Editing an antibody Fv against an EthD family reductase

Target, the EthD family reductase of Arthrobacter zhangbolii: MHTLVVLYGHPLDHDAFRTHFTTVHLPLARNIPGIRGFRHSHRLTAPEGTAPYFALFEADFDDEPAMQEAMTTAEGQLANADIPNFASGGVTVFTYRR

Starting Fv, numbered sequentially along each chain: VH: EVKLEESGGGLVQPGGSMKLSCAASGFFFSWYIMDWVRQSPEKGLEWVAEIETKARNYAIHYAESVKGRFTVSRDDSKSSVYLQMNSLRAEDTGIYYCSGGVFVYWGQGTLVTVSA VL: QVVLTQSPGIMSASPGEKVTITCSASSSVVGIYWFQQKPGTSPKLWIYSTSNLMSGVPARFRGSGSGTSYSLTISRMEAEDAATYYCQQRQYGTITFGGGTKLEIK

This is the structural model for those sequences.
């Protein structure tokens, strides 16, 4: 199992981010072939102060080759291309094996 | 936001060569599959070439009509993709678009005219 | 290579009419992409993977089909829908477009 992680920095407009993320971006991401499961939140907290990131997305794939293949599909490319429409605080992307 | 701007088009004689450039602005350029598509009144839209991302080892695909004559390349550090066109023919005349993200983003196009 | 044949080549529709544009593939494909192009502008991806509307595309548009037979439908024509529509297939690294359908408003 191989997991893709996207961390979103704090955007200029929190409500606009939440609306676009839930109504546009997540439906695009759900169409990506080969996703075995995914998790997300736009309500991150920290023990004190503001969390260092605003939102989190994770997607599971069978393995790293399956993840790479999914990102080359039309659906994967469309999901990537949507990020600039709402992610004014930037993104940090990494993966891990579990 | 991603913007794409093609350049390098113009008039060229049959058998000549020309290099097109496409400059992107916005972040994540290295994540996008990039394509060249041309358009003419006679043929409409015609896919020309594709270059994939670093994760896919920059794999390249060509339409049969241009194989051996055209070379696509990219430079992620400059957010740019290129099309080297050699042995040009009259049927290569058209507006050449740079497109990214599996045809999500399009430039405005650059005109290539192949005429004696 | 897969040849896409669009029908009709040109059509007109009055406001409020239902419009159907067809795209026929020479062999079975797994899905079709639709593009809208207005004069003097670049094509826009309109419908992806047969039936999914791009963000900002009006709900009156619908894509459908499978195998070799696909269509784009506008439930109620509006003046802003006048454009040329292209279908595209993208299977096995081979990409082809249909010849286009010019849709005019009466």
């Amino acid at each position: 199992m191989h997991t893709l992680v996207v961390l979103y920095g704090h955007p200029l407009d929190h409500d606009a981010f939440r609306t676009h993320f839930t109504t546009v971006h997540l439906p695009l991401a759900r169409n990506i072939p080969g996703i075995r499961g995914f998790r997300h939140s736009h309500r991150l907290t920290a023990p004190e102060g503001t969390a260092p990131y605003f939102a989190l997305f994770e997607a599971d794939f069978d393995d790293e080759p399956a993840m790479q293949e999914a990102m080359t599909t039309a659906e994967g490319q469309l999901a990537n291309a949507d990020i600039p429409n709402f992610a004014s605080g930037g993104v940090t992307v990494f993966t891990y094996r579990r | 936001e991603v913007k794409l701007e093609e350049s390098g088009g113009g008039l060229v004689q049959p058998g000549g060569s020309m290099k097109l450039s496409c400059a992107a602005s916005g972040f994540f350029f290295s994540w996008y599959i990039m394509d060249w598509v041309r358009q003419s009144p006679e043929k409409g839209l015609e896919w020309v070439a594709e270059i994939e991302t670093k994760a896919r080892n920059y794999a390249i695909h060509y339409a049969e009509s241009v194989k051996g004559r055209f070379t696509v390349s990219r430079d992620d550090s400059k957010s740019s993709v290129y099309l080297q066109m050699n042995s040009l023919r009259a049927e290569d005349t058209g507006i050449y678009y740079c497109s990214g993200g599996v045809f999500v983003y399009w430039g405005q196009g650059t005109l290539v005219t192949v005429s004696a | 290579q897969v040849v896409l044949t669009q029908s009709p080549g040109i059509m007109s529709a009055s406001p409020g009419e239902k419009v159907t544009i067809t795209c026929s593939a020479s062999s079975s494909v797994v899905g079709i992409y639709w593009f809208q192009q207005k004069p003097g502008t670049s094509p826009k991806l309109w419908i992806y993977s047969t039936s999914n509307l791009m963000s900002g595309v009006p709900a009156r548009f619908r894509g459908s089909g499978s195998g070799t037979s696909y269509s784009l439908t506008i439930s109620r024509m509006e003046a802003e829908d006048a454009a040329t529509y292209y279908c595209q297939q993208r299977q096995y690294g081979t990409i082809t477009f249909g010849g286009g359908t010019k849709l005019e408003i009466k």

All structures were modelled, so every effect on binding is a prediction, not a measurement.

1. The first round combined heavy p.Gly101Asn and p.Tyr105Leu in CDR-H3. Gly101 had grazed target Gln77, while Tyr105 lay against target Ala81 and hydrogen-bonded to its backbone. Predicted affinity fell far short of the starting design's, which remained the incumbent. The variant could not be placed reliably. Crowding at 101 or loss of the tyrosine hydroxyl may have been responsible.

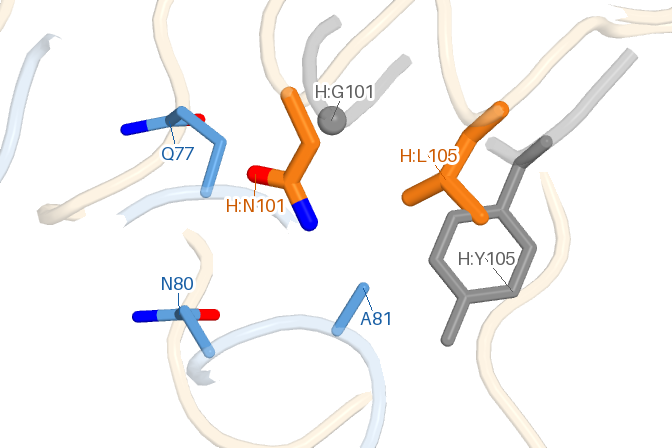
Heavy p.Gly101Asn and p.Tyr105Leu, with old side chains gray, new ones orange, and target Gln77, Asn80 and Ala81 blue. Here and below, any dashes link polar atoms that lie close in one sampled model; the text follows the consensus of the predictions, so the two can differ.

2. Heavy p.Phe28Asp (CDR-H1) accompanied light p.Tyr48Phe (framework). Phe28 had touched target Ile83, Pro84 and Val91; Tyr48 had met target Leu28 and Leu78 and hydrogen-bonded to Asn31. Relative to the incumbent, the edits weakened the modelled association. No dependable pose emerged, though a charge beside nonpolar residues and a missing hydroxyl were both plausible costs.

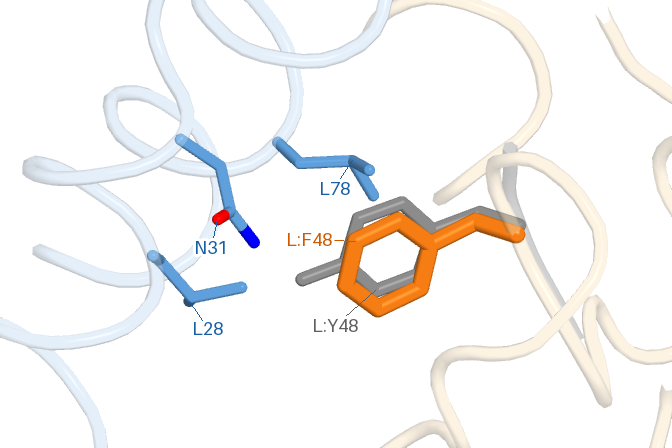
Light p.Tyr48Phe, overlaid on the earlier pose, near target Leu28, Asn31 and Leu78.

3. Next came heavy p.Ile33Leu (CDR-H1) and light p.Ser49His (CDR-L2). Ile33 had rested on target Thr72 and Gln77, its backbone hydrogen-bonding to the latter; Ser49 had hydrogen-bonded to target Glu75. Computed for the pair: much weaker binding. The geometry was too uncertain to explain this, but altered branching or the bulkier histidine might have fitted poorly.

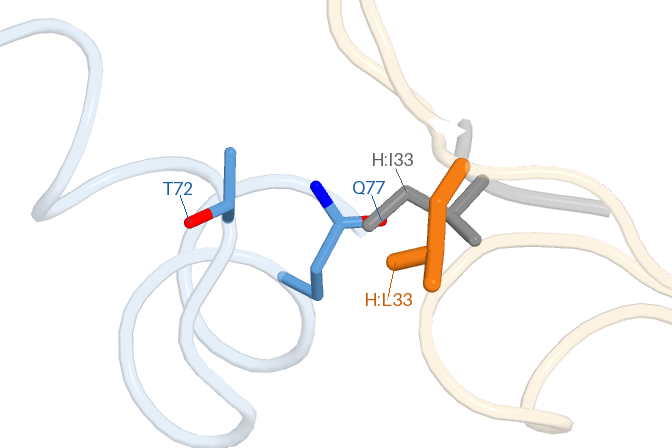
Heavy p.Ile33Leu beside target Thr72 and Gln77.

4. This round joined heavy p.Tyr32Phe (CDR-H1) and p.Arg56Lys (CDR-H2). Tyr32 had contacted target Asn80 and Ala81; Arg56 had touched target Thr72 and formed a salt bridge with Glu69. The edits left the predicted hold much tighter, and the variant became the incumbent. Phe32 kept its partners and added target Gln77, and Lys56 preserved both interactions. Heavy Val104, light Tyr33 and light Ser49 lost their contacts with target Leu78, Ala74 and Glu75, respectively. A ring without a hydroxyl perhaps sat better against the helix, although neither edit was tested alone.

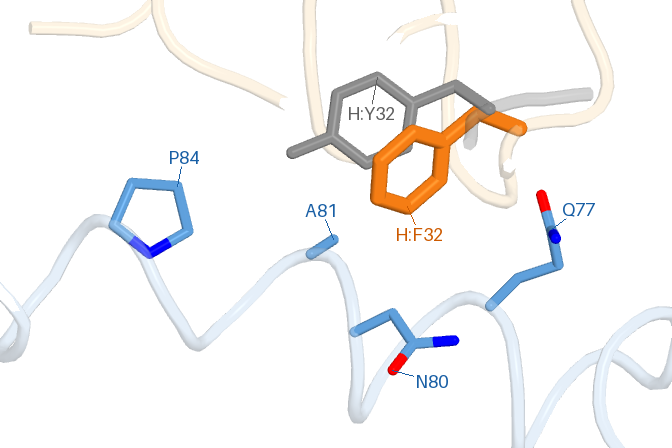
Heavy p.Tyr32Phe with target Gln77, Asn80, Ala81 and Pro84.

5. Heavy p.Phe32Tyr was paired with heavy p.Gly101Phe. Phe32 had covered target Gln77, Asn80 and Ala81, while Gly101 skimmed Gln77. Expected affinity trailed the incumbent's by a wide margin. Phe101 took over all three residues, leaving Tyr32 only brushing Gln77, while heavy Phe27 and Ile33 gained target Pro84 and Thr72. The rings at 32 and 101 apparently competed for one space.

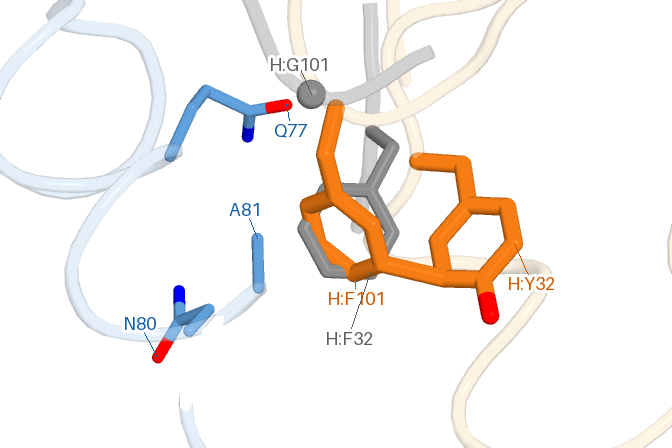
Heavy p.Gly101Phe and p.Phe32Tyr with target Gln77, Asn80 and Ala81.

6. Heavy p.Val102Ile and p.Val104Arg altered CDR-H3, where Val102 had met target Ala74 and Gln77, and Val104 target Ala81. Relative to the incumbent, they weakened the predicted association. Ile102 kept the same partners, and Arg104 reached target Leu78 as well as Ala81. Placing a charge on that nonpolar patch was the likelier liability.

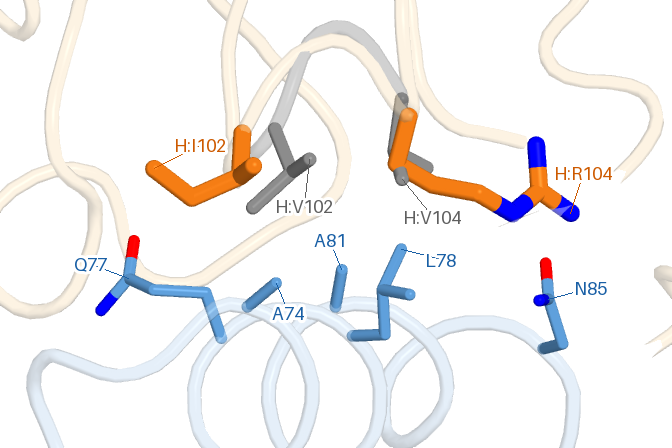
Heavy p.Val102Ile and p.Val104Arg near target Ala74, Gln77, Leu78 and Ala81.

7. The edits were heavy p.Phe28Tyr and p.Tyr105Asp. Phe28 had touched target Val91, and Tyr105 had packed against and hydrogen-bonded to target Ala81. The computed result was far weaker binding. Tyr28 added a hydrogen bond to the Val91 backbone, and heavy Ile33 and light Tyr33 gained target Thr72 and Ala74, but Asp105 scarcely reached Ala81. Losing the tyrosine at 105 probably outweighed those gains.

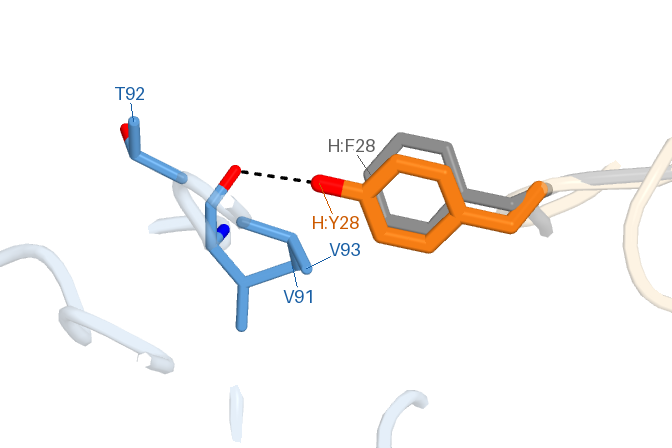
Heavy p.Phe28Tyr beside target Val91, Thr92 and Val93.

8. Heavy p.Thr53Val (CDR-H2) came with heavy p.Val102Ile. Thr53 had grazed target Thr72, and Val102 had rested on target Ala74 and Gln77. The pair left the modelled hold tighter than the incumbent's and was carried forward. Both positions kept their contacts, while light Ser55 gained target Val24. The contacts explained little, though extra nonpolar surface may have helped. Ile102's acceptance here further implicated Arg104 in round 6.

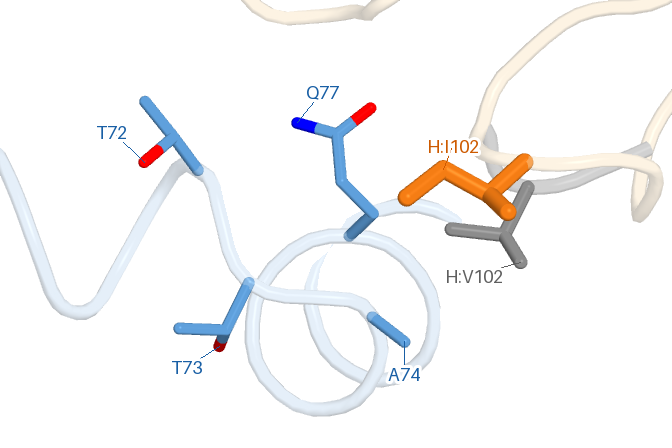
Heavy p.Val102Ile with target Thr72, Thr73, Ala74 and Gln77.

9. Heavy p.Phe32Tyr was combined with light p.Met54Phe (CDR-L2). Phe32 had lain against target Asn80 and Ala81, and Met54 against target Leu78. The predicted affinity they conferred lay far below the incumbent's. Both positions kept their packing and Tyr32 hydrogen-bonded to the Asn80 backbone, but light Ser55 lost target Val24. Burying the hydroxyl may have cost more than its bond repaid, or rigid phenylalanine may have fitted worse than flexible methionine.

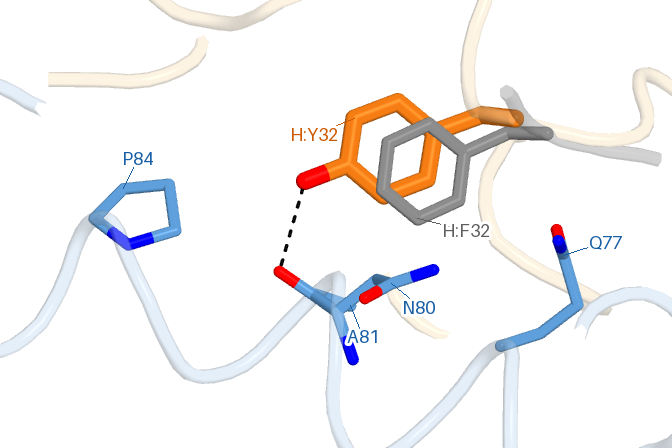
Heavy p.Phe32Tyr near target Gln77, Asn80, Ala81 and Pro84.

10. This round introduced heavy p.Phe32Asp and light p.Arg90Phe (CDR-L3). Phe32 had covered target Asn80 and Ala81; Arg90 had no lasting target contact. Against the incumbent, the edits greatly weakened the computed association. Asp32 traded packing for a hydrogen bond to Asn80, and Phe90 stayed unengaged. Heavy Trp31 exchanged target Asn80 for Met71, and heavy Phe28 gained target Val93. A polar bond seemed a poor substitute for the ring.

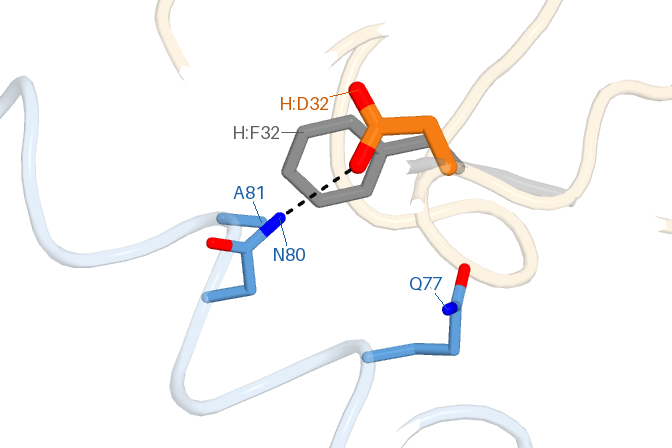
Heavy p.Phe32Asp with target Gln77, Asn80 and Ala81.

11. Heavy p.Phe32Met and light p.Arg90Gly replaced the same ring on target Asn80 and Ala81 and the same unengaged arginine. Computed for these edits: much weaker binding. Met32 merely brushed target Gln77 and Gly90 made no stable contact, although light Tyr92 gained a hydrogen bond to the target Thr72 backbone. Lost aromatic packing was again suspect, but an indirect role for Arg90 could also explain both rounds.

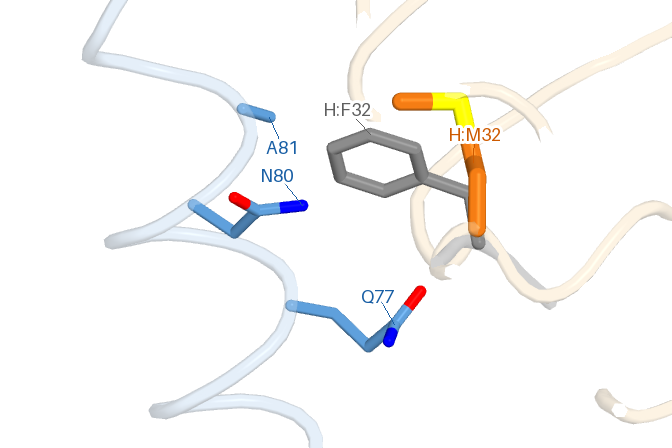
Heavy p.Phe32Met beside target Gln77, Asn80 and Ala81.

12. Heavy p.Ile102Asn and p.Val104Trp followed. Ile102 had contacted target Ala74 and Gln77, and Val104 target Leu78 and Ala81. They left the expected hold looser than the incumbent's. Asn102 touched Ala74 and Leu78 and hydrogen-bonded to the Ala74 backbone; Trp104 added target Leu28 and Asp82. Despite the broader contact, polarity at 102 or bulk at 104 presumably suited this helix less well.

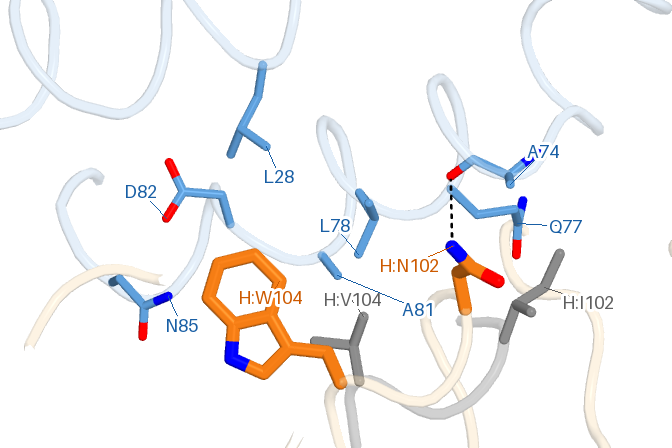
Heavy p.Val104Trp and p.Ile102Asn near target Leu28, Ala74, Gln77, Leu78, Ala81 and Asp82.

13. Heavy p.Phe28Thr accompanied heavy p.Glu52Asn (CDR-H2). Phe28 had leaned on target Val91, while Glu52 skimmed target Thr72. Predicted affinity exceeded the incumbent's, and both edits were kept. Thr28 had no persistent target contact, and Asn52 still only grazed Thr72. No new contact explained the gain; removing a charge near target Glu69 was one possibility.

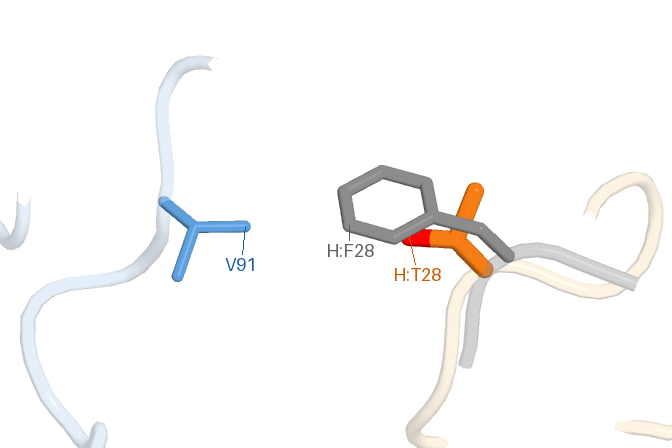
Heavy p.Phe28Thr with target Val91.

14. Heavy p.Ala55Val (CDR-H2) was paired with heavy p.Gly101Ala. Ala55 had met target Gln68, and Gly101 had brushed target Gln77 and Leu78. The edits did not appreciably alter the modelled association, so the incumbent stayed. Val55 retained Gln68, and Ala101 lightly touched target Gln77 and Ala81. An added methyl at 101 appeared tolerable, unlike the larger groups tried earlier.

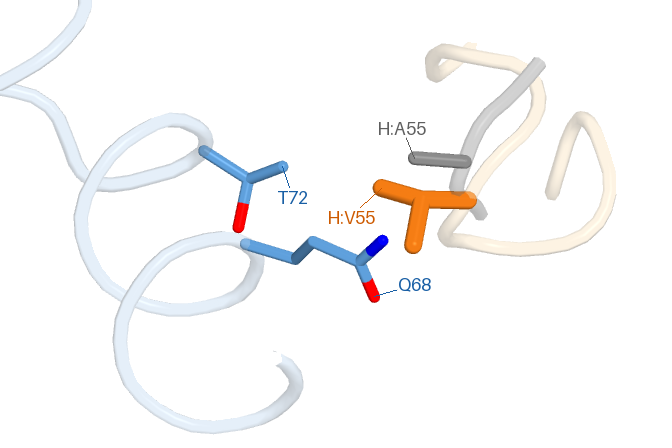
Heavy p.Ala55Val beside target Gln68 and Thr72.

15. Heavy p.Phe32Gln and p.Tyr105Gly replaced two rings on target Ala81. Phe32 had also touched target Asn80, and Tyr105 had hydrogen-bonded to the Ala81 backbone. Binding was computed to be far weaker than the incumbent's. No trustworthy pose resulted, plausibly because both aromatic supports were gone.

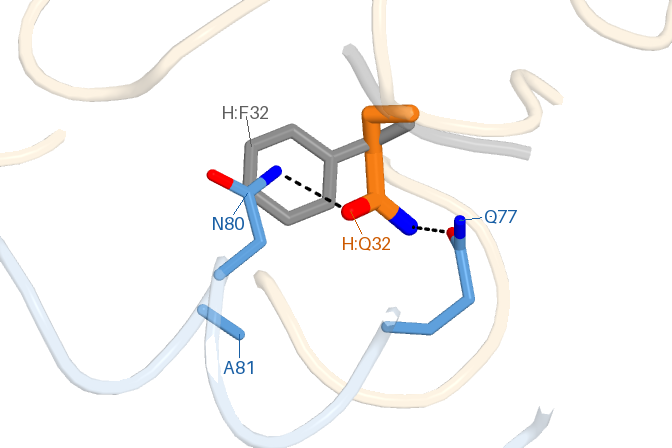
Heavy p.Phe32Gln near target Gln77, Asn80 and Ala81.

The best design came from round 13 and was predicted to bind far more tightly than the start. It carried heavy p.Phe28Thr, p.Tyr32Phe, p.Glu52Asn, p.Thr53Val, p.Arg56Lys and p.Val102Ile, with the light chain unchanged.

Final sequence: VH: EVKLEESGGGLVQPGGSMKLSCAASGFTFSWFIMDWVRQSPEKGLEWVAEINVKAKNYAIHYAESVKGRFTVSRDDSKSSVYLQMNSLRAEDTGIYYCSGGIFVYWGQGTLVTVSA VL: QVVLTQSPGIMSASPGEKVTITCSASSSVVGIYWFQQKPGTSPKLWIYSTSNLMSGVPARFRGSGSGTSYSLTISRMEAEDAATYYCQQRQYGTITFGGGTKLEIK

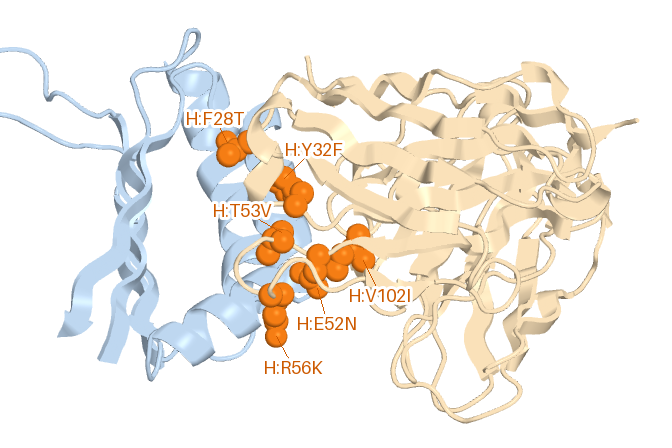
The final complex, with the target pale blue, the binder pale orange and side chains differing from the start as orange spheres.

The predictions favored mostly nonpolar packing along the target helix from Ala74 to Ala81. That meant phenylalanine at heavy 32, tyrosine at heavy 105 and branched aliphatic residues at heavy 102 and 104, with light Tyr48 and Met54 against target Leu78. The backbones of heavy Trp31 and Ile33 hydrogen-bonded to target Gln77, and a positive charge at heavy 56 met target Glu69. Heavy 28 needed no ring.

Although paired edits left individual effects uncertain, the predictions disfavored anything tried beyond alanine's size at heavy 101, charge or bulk at heavy 104, and replacing heavy Phe32 or Tyr105. Extra hydrogen bonds did not rescue variants that changed these packing residues.